# Designing a nanobody against a Paenibacillus acetyltransferase

The target was an acetyltransferase from Paenibacillus, possibly a single domain of it: MRFVIEEDRGAFIFEDEKSRKRIGLIMYSIVNRDGIFPWKTIFHELERSLFQEDGRFVEIFQLWVAPEYRRSGIATKLKLKLEELAKTNDVNLIYTHTEEKNKHVIELNEKLGYRIVRRGPIWDEIVRVSLIKQLQ

The starting nanobody, numbered sequentially along its chain, was: QVQLQESGGGLVQAGGSLRLSCAASGSGIFLYAMGWYRQAPGKEREFVAGIYGDGATKYADSVKGRFTISRDNDTVYLQMNSLKPEDTAVYYCAAHLREYLLGGLLADYWGQGTQVTVSS

Here is the predicted structure of the unmutated complex.
């Protein structure tokens, strides 16, 4: 297993050492809630008081685990690694969203300390759940 | 940085087939969701087909059943069958770092485009 951080994209990747196949991936960006977003977001719908003084937070914008490795704890390991990175960068909030139908994903996030802060469409008609985790 | 180059366009009779290729180069290209878009003269650029990092695919309704997107390491393909004059456009390959942006016009990288002309 290895982790790759690229300066302009931010990713943690689980790879099988022998085959070099990617078995899990989390991608993130450190964004500013006070910024202007050229894409449709709901960050300005969330109360400003949820965000630290400088407005920075971590957005998870991709998380997947290969089907044969699901329920093996890889998603949890990737999220915990991202929490360590957030703390190292003095960022205390992590944001993620998922489709409302993904009840297993929602339950996993809640077990990891995420809480739901919004439910609704974001950029299309699909209802999504937005979750945040405040880091200690 | 990522660089995208389309190829495989040309002139074809209605009912015919073409295969477009998008050669991608650059660090970390495997992290991107990839899309094909098209733009006819006087029209807005529109989504055609996309492929996510996990291999899942997405298609515009107008091309479902006729077009197939696929991915082989650094190359993305668009197989276009049963072509119609309405498919005439410049076709663009695009890379989206944030995969949830696939299908919209905000992409991190765009190719130069390849012309597809379908004659009646």
């Amino acid at each position: 297993m290895r982790f790759v951080i690229e300066e302009d994209r931010g990713a943690f990747i689980f790879e099988d050492e022998k085959s070099r196949k990617r078995i899990g991936l989390i991608m993130y960006s450190i964004v500013n809630r006070d910024g202007i977003f050229p894409w449709k977001t709901i960050f300005h719908e969330l109360e400003r008081s949820l965000f630290q003084e400088d407005g920075r937070f971590v957005e998870i914008f991709q998380l997947w685990v290969a089907p044969e490795y699901r329920r093996s704890g890889i998603a949890t390991k990737l999220k915990l690694k991202l929490e360590e990175l957030a703390k190292t960068n003095d960022v205390n909030l992590i944001y993620t969203h998922t489709e409302e139908k993904n009840k297993h994903v929602i339950e996993l996030n809640e077990k990891l300390g995420y809480r739901i802060v919004r439910r609704g469409p974001i950029w299309d008609e699909i209802v999504r759940v937005s979750l945040i985790k405040q880091l200690q | 940085q990522v660089q995208l180059q389309e190829s495989g366009g040309g002139l074809v009779q209605a009912g015919g087939s073409l295969r477009l290729s998008c050669a991608a180069s650059g660090s970390g290209i495997f992290l991107y969701a990839m899309g094909w878009y098209r733009q006819a003269p006087g029209k807005e650029r529109e989504f055609v087909a996309g492929i996510y990092g996990d291999g899942a695919t997405k298609y515009a309704d107008s091309v479902k059943g006729r077009f197939t997107i696929s991915r082989d390491n650094d190359t993305v393909y668009l197989q276009m069958n049963s072509l119609k004059p309405e498919d005439t456009a410049v076709y663009y390959c695009a890379a989206h770092l944030r995969e949830y942006l696939l299908g919209g016009l905000l992409a991190d990288y765009w190719g130069q485009g390849t012309q597809v002309t379908v004659s009646s």

All structures and binding outcomes here were predicted from models of the complex, and none was measured.

## 1. E99L

The substitution was E99L, and its predicted effect was a much looser hold on the target. In the binder's CDR3, E99 had hydrogen-bonded to target Q62 and rested against it. Leucine's side chain cannot form hydrogen bonds, which may explain the loss, but the mutant could not be placed reliably enough to show new contacts. The starting sequence remained the working design.

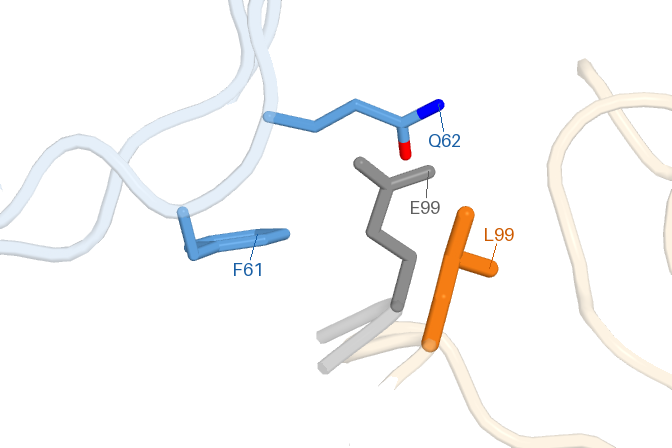
E99L near target F61 and Q62, with the old side chain gray, the new one orange and the target's residues blue. Dashes in these pictures mark polar contacts in a single prediction; the description keeps to bonds found in a majority of the models.

## 2. R98I and Y109V

The predicted interaction suffered greatly when R98I and Y109V were made together in CDR3. Binder R98 had formed a salt bridge with target E59, hydrogen-bonded to S29 and lain against W39 and F61, whereas binder Y109 had no lasting contact. Isoleucine offers neither arginine's charge nor its reach. However, the mutant's placement was uncertain and Y109 might have supported the loop, so neither substitution could be singled out. Both were dropped.

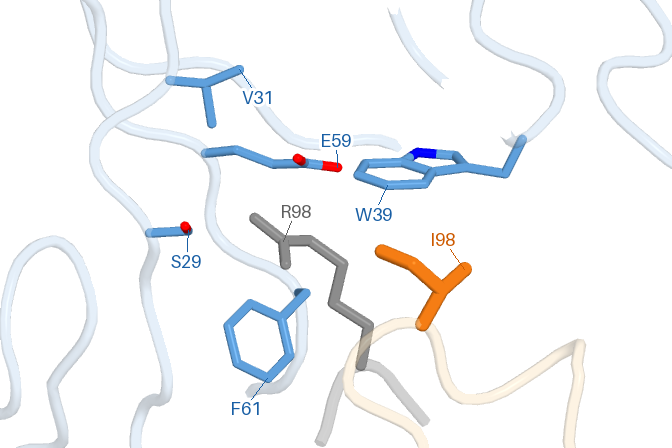
R98I with target S29, V31, W39, E59 and F61.

## 3. E99D

Relative to the working design, E99D weakened the predicted interaction, and the model settled on no clear binding arrangement. Aspartate keeps glutamate's charge but is one methylene shorter. Taken with E99L, this suggested that the binder needed both a polar tip and enough length to meet target Q62. E99 stayed.

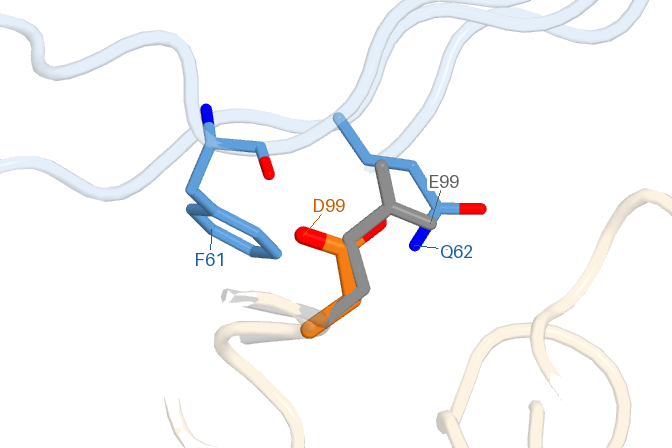
E99D beside target F61 and Q62.

## 4. Y100N

The Y100N mutant's computed affinity appeared lower than that of the working design. The binder's CDR3 tyrosine had nestled among target W39, E59, F61, H97 and W123, with hydrogen bonds to W39 and E59. Asparagine can also hydrogen-bond, but it is probably too small for this largely aromatic site. The mutant had no dependable fit to inspect and was set aside.

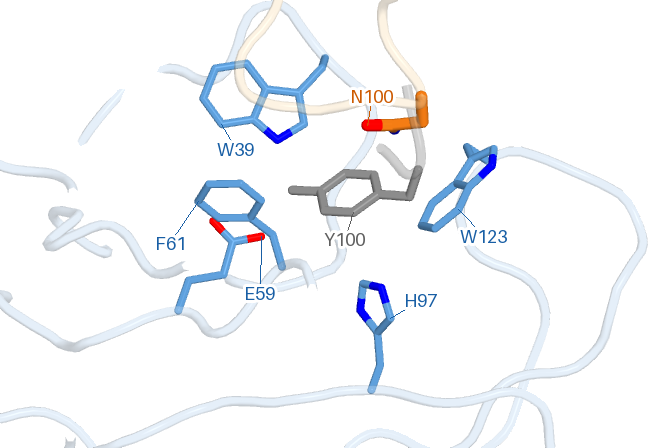
Y100N among target W39, E59, F61, H97 and W123.

## 5. L31R and R98E

Once L31R and R98E were introduced, the nanobody was predicted to be a much weaker binder. Its L31, in CDR1, had covered a nonpolar patch formed by target A11, L25 and M27, an unpromising place for a charge. R98E, meanwhile, reversed the charge that had paired with target E59. Either could have contributed, and no trustworthy complex emerged. Neither was kept.

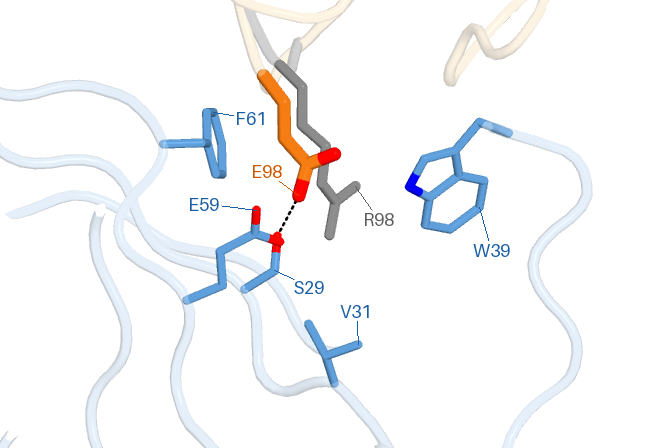
R98E with target S29, V31, W39, E59 and F61.

## 6. R98D

With R98D alone, the binder's modeled hold was neither tighter nor looser to any clear degree. The nanobody adopted a different pose, in which D98 touched target W64 and the arginine's contacts with S29, W39, E59 and F61 were gone. An acid at this position was therefore not necessarily harmful, although the tie said little about tolerance within the original pose. The working design kept R98.

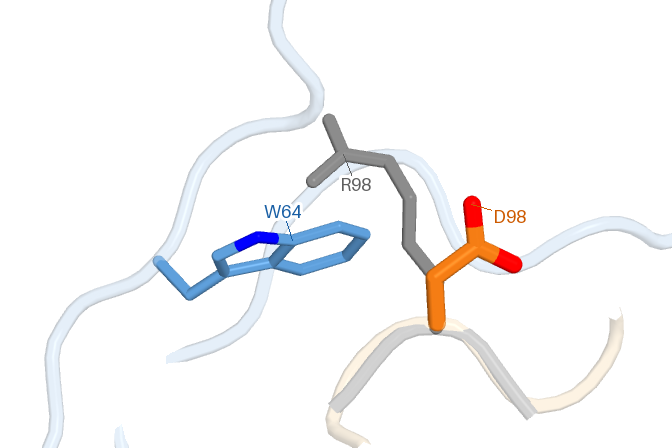
R98D near target W64, with the old binder laid onto the new pose.

## 7. G28T and G53W

The predicted interaction benefited from the combination of G28T and G53W. In CDR1, binder G28 had made no consistent contact, while T28 leaned on target V4 and hydrogen-bonded to E6. In CDR2, binder G53 had only grazed target Q62 and W64, while W53 lay against R22, L25 and W64. Binder L31 also reached target V4, and binder Y32 gained a hydrogen bond to E6.

Replacing glycines with side chains plausibly filled unused space, though the credit could not be divided between them. This double mutant became the working design.

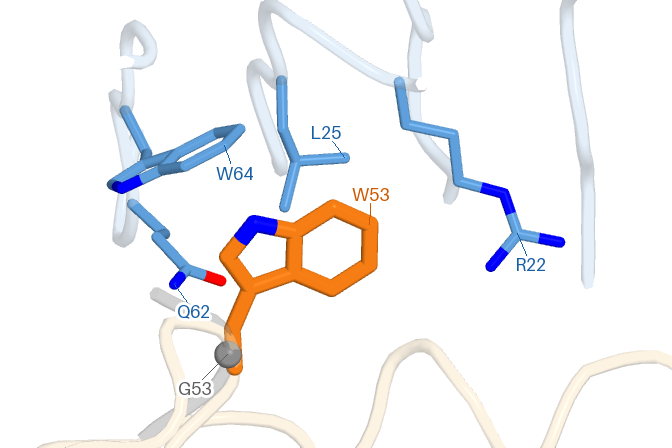
G53W with target R22, L25, Q62 and W64.

## 8. W53R and D108Y

Relative to the new working design, W53R with D108Y made the predicted interaction far weaker. The first replaced the binder's ring against target R22, L25 and W64 with a positive charge that R22 might repel. The second removed the CDR3 acid that formed a salt bridge with target R9. With no reliable placement, their effects could not be separated, and both were discarded.

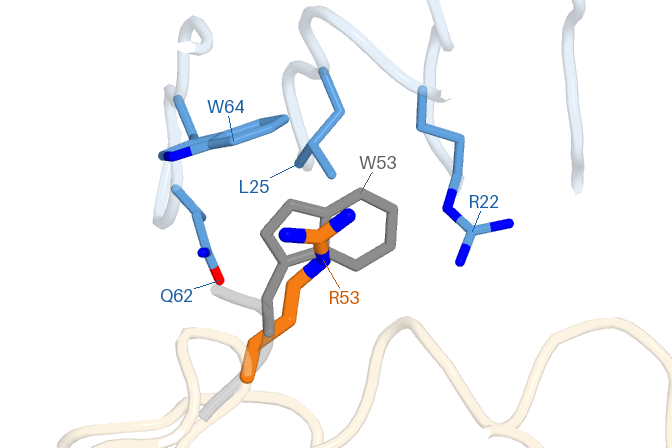
W53R with target R22, L25, Q62 and W64.

## 9. F30D

The F30D mutant seemed, by prediction, to have lower affinity than the working design. Binder F30, in CDR1, had rested on target I13 and R22. The aspartate formed a salt bridge with R22 but left I13, and other contacts lapsed: binder L31 with target A11, W53 with R22, and D54 with W64. The new ion pair apparently did not repay the lost packing, so F30 was retained.

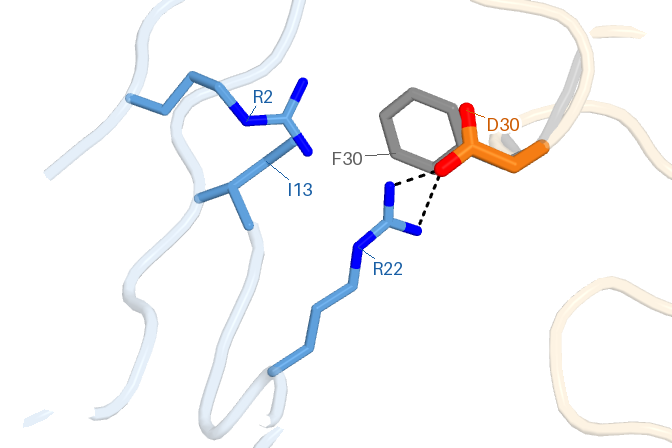
F30D near target R2, I13 and R22.

## 10. R98K and Y100G

Once R98K and Y100G were introduced, the expected binding became much weaker. Lysine preserved the binder's positive charge, which had sat near target R9 as well as its salt-bridge partner E59, but lacked arginine's flat hydrogen-bonding group. Glycine removed the whole ring from the site around target W39, F61, H97 and W123. The complex was too uncertain to read, and the pair gave no verdict on lysine alone. Neither was carried forward.

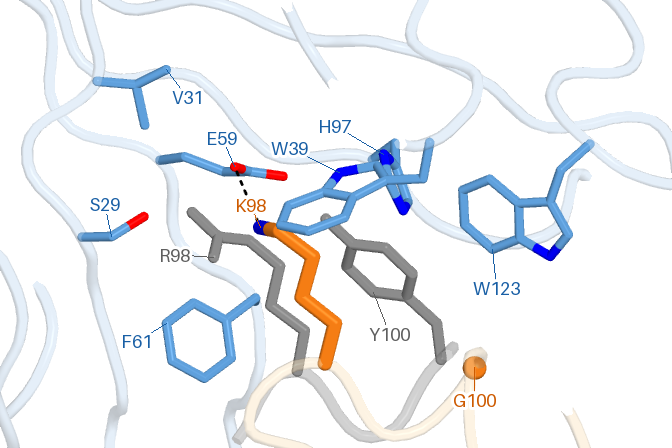
R98K and Y100G with target S29, V31, W39, E59, F61, H97 and W123.

## 11. L97V

The substitution L97V left the binder with a far looser predicted hold. In CDR3, L97 had touched target R9, M27 and F61. The shorter valine still met R9 and F61 but not M27, and binder L31 lost target V4 and A11. Being hydrophobic was evidently not enough: this position seemed to need reach, perhaps also to keep CDR1 seated. The mutant was not adopted.

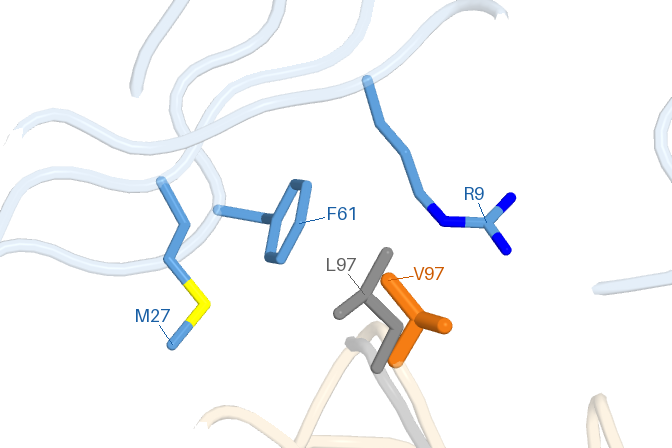
L97V with target R9, M27 and F61.

## 12. L97F

The modeled interaction benefited greatly from L97F. Binder F97 kept the contacts with target R9, M27 and F61 and added G10. CDR1 gained as well, with F30 reaching target R2, L31 reaching I13, and Y32 pressing against E6.

Glycine's lack of a side chain leaves room for a flat ring to approach the backbone. The order of valine, leucine and phenylalanine suggested a space that rewarded fuller nonpolar filling. L97F joined G28T and G53W in the working design.

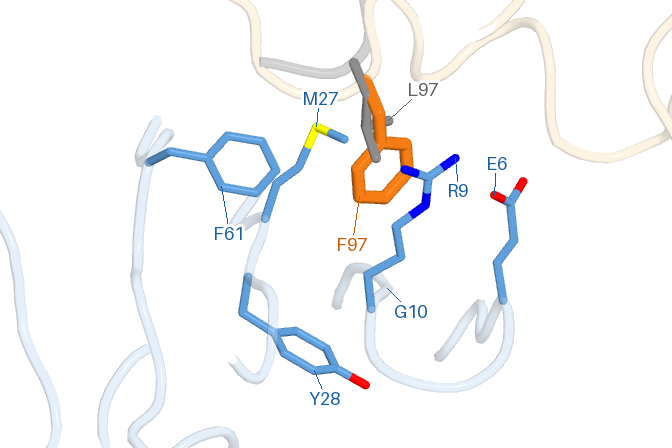
L97F with target E6, R9, G10, M27, Y28 and F61.

## 13. F30P

Relative to this working design, F30P made the computed interaction weaker. The binder's phenylalanine had spanned target R2, I13 and R22, whereas proline only brushed R22. Binder W53 gained a backbone hydrogen bond to R22, apparently too little to compensate. As with F30D, the result pointed to the value of a broad ring over isoleucine and the nonpolar stems of arginines. F30 stayed.

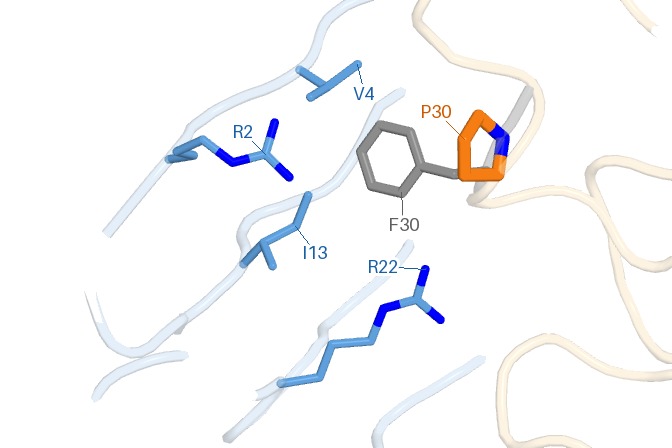
F30P near target R2, V4, I13 and R22.

## 14. Y32R

The Y32R mutant's predicted affinity appeared far lower than that of the working design. In CDR1, Y32 had hydrogen-bonded to target E6 and R9 while lying against E6. Tyrosine's hydroxyl can both donate and accept hydrogen bonds, which suits such opposite partners. Arginine might attract E6 but repel R9, though no convincing complex was obtained to check this. Y32 was kept.

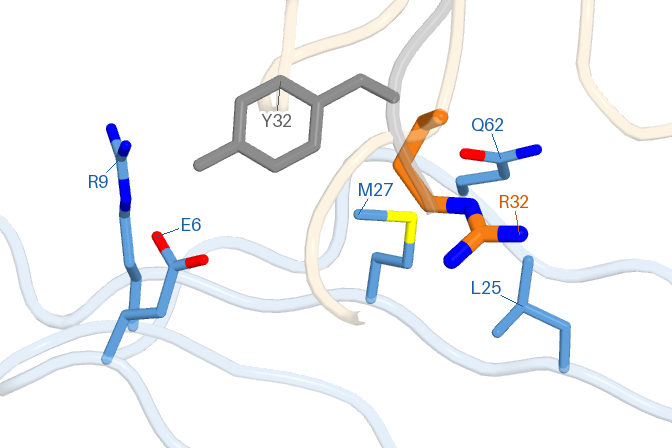
Y32R with target E6, R9, L25, M27 and Q62, the mutant laid onto the earlier design's pose.

## 15. Y100G

Once Y100G was introduced on its own, the nanobody became a weaker binder in the model. Glycine made no persistent contact, giving up tyrosine's hydrogen bonds to target W39 and E59 and its fit against F61, H97 and W123. Binder F30 also lost target R2, and L31 lost M27. Together with Y100N, this implied that a small residue could not do the ring's job. The working design kept Y100.

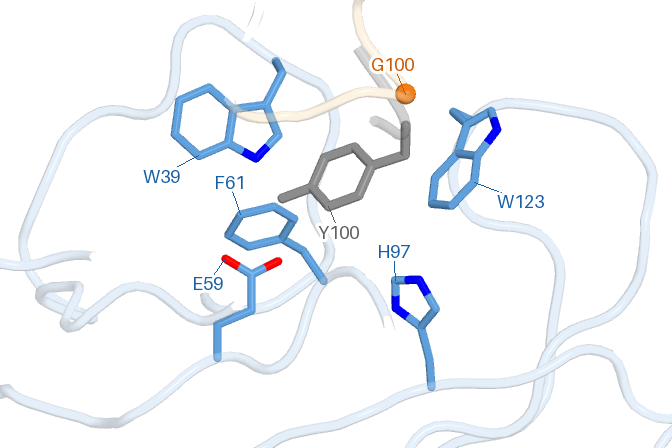
Y100G among target W39, E59, F61, H97 and W123.

## 16. W53Q

The effect of W53Q was a much looser predicted hold. Binder Q53 touched target M27 in place of tryptophan's partners R22, L25 and W64. Binder E99 gained contact with target F61 but lost its hydrogen bond to Q62, while F30 lost R2 and L31 lost M27. The tryptophan thus seemed to help seat all three loops, and it was retained.

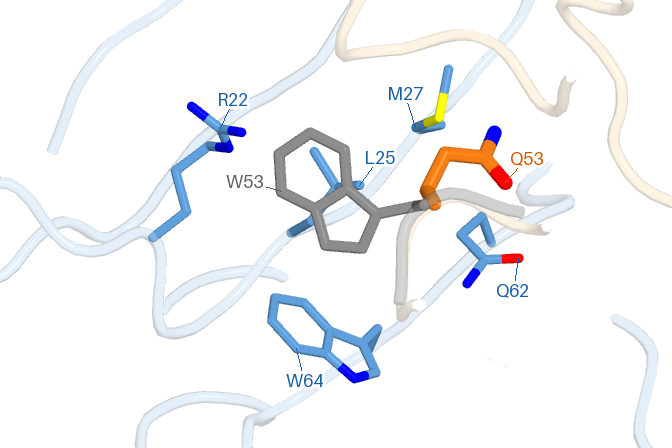
W53Q with target R22, L25, M27, Q62 and W64.

## What the predictions favored

The best design carried G28T, G53W and L97F, and was predicted to bind far better than the start, with a confidently modeled interface.

Its sequence was: QVQLQESGGGLVQAGGSLRLSCAASGSTIFLYAMGWYRQAPGKEREFVAGIYWDGATKYADSVKGRFTISRDNDTVYLQMNSLKPEDTAVYYCAAHFREYLLGGLLADYWGQGTQVTVSS

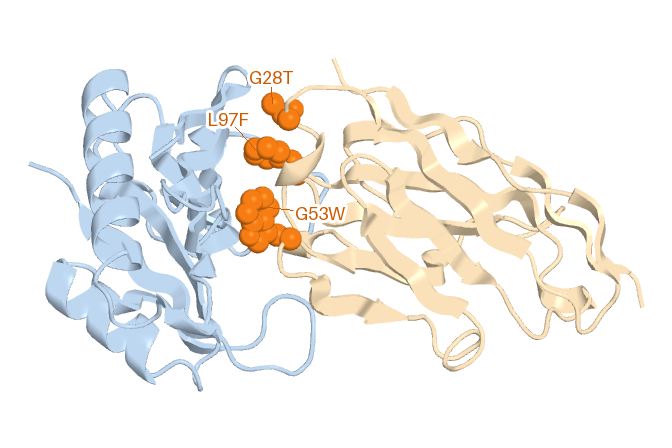
The whole final complex, with the target pale blue, the binder pale orange and the side chains that differ from the start as orange spheres.

The predictions favored large aromatic side chains against the target's strands and neighboring loops. Binder F97 suited target R9, G10, M27 and F61; W53 suited R22, L25 and W64; F30 covered R2, I13 and R22; and Y100 occupied the site around W39, F61, H97 and W123. Nonpolar support came from binder L31 over target V4, A11, I13 and M27, and from L101 and L106 at target W39, although none of these leucines was varied alone.

Among polar residues, the models favored a full-length glutamate at binder position 99 for target Q62, and tyrosine at 32 for E6 and R9. Binder T28 with target E6, R98 with E59 and D108 with R9 completed the network, but their individual value was less certain, and aspartate at 98 did about as well in another pose.

The predictions argued against smaller residues at binder positions 30, 97 and 100, glutamine at 53, arginine at 32, and a shorter or nonpolar side chain at 99. They also discouraged trading a well-seated ring for a salt bridge.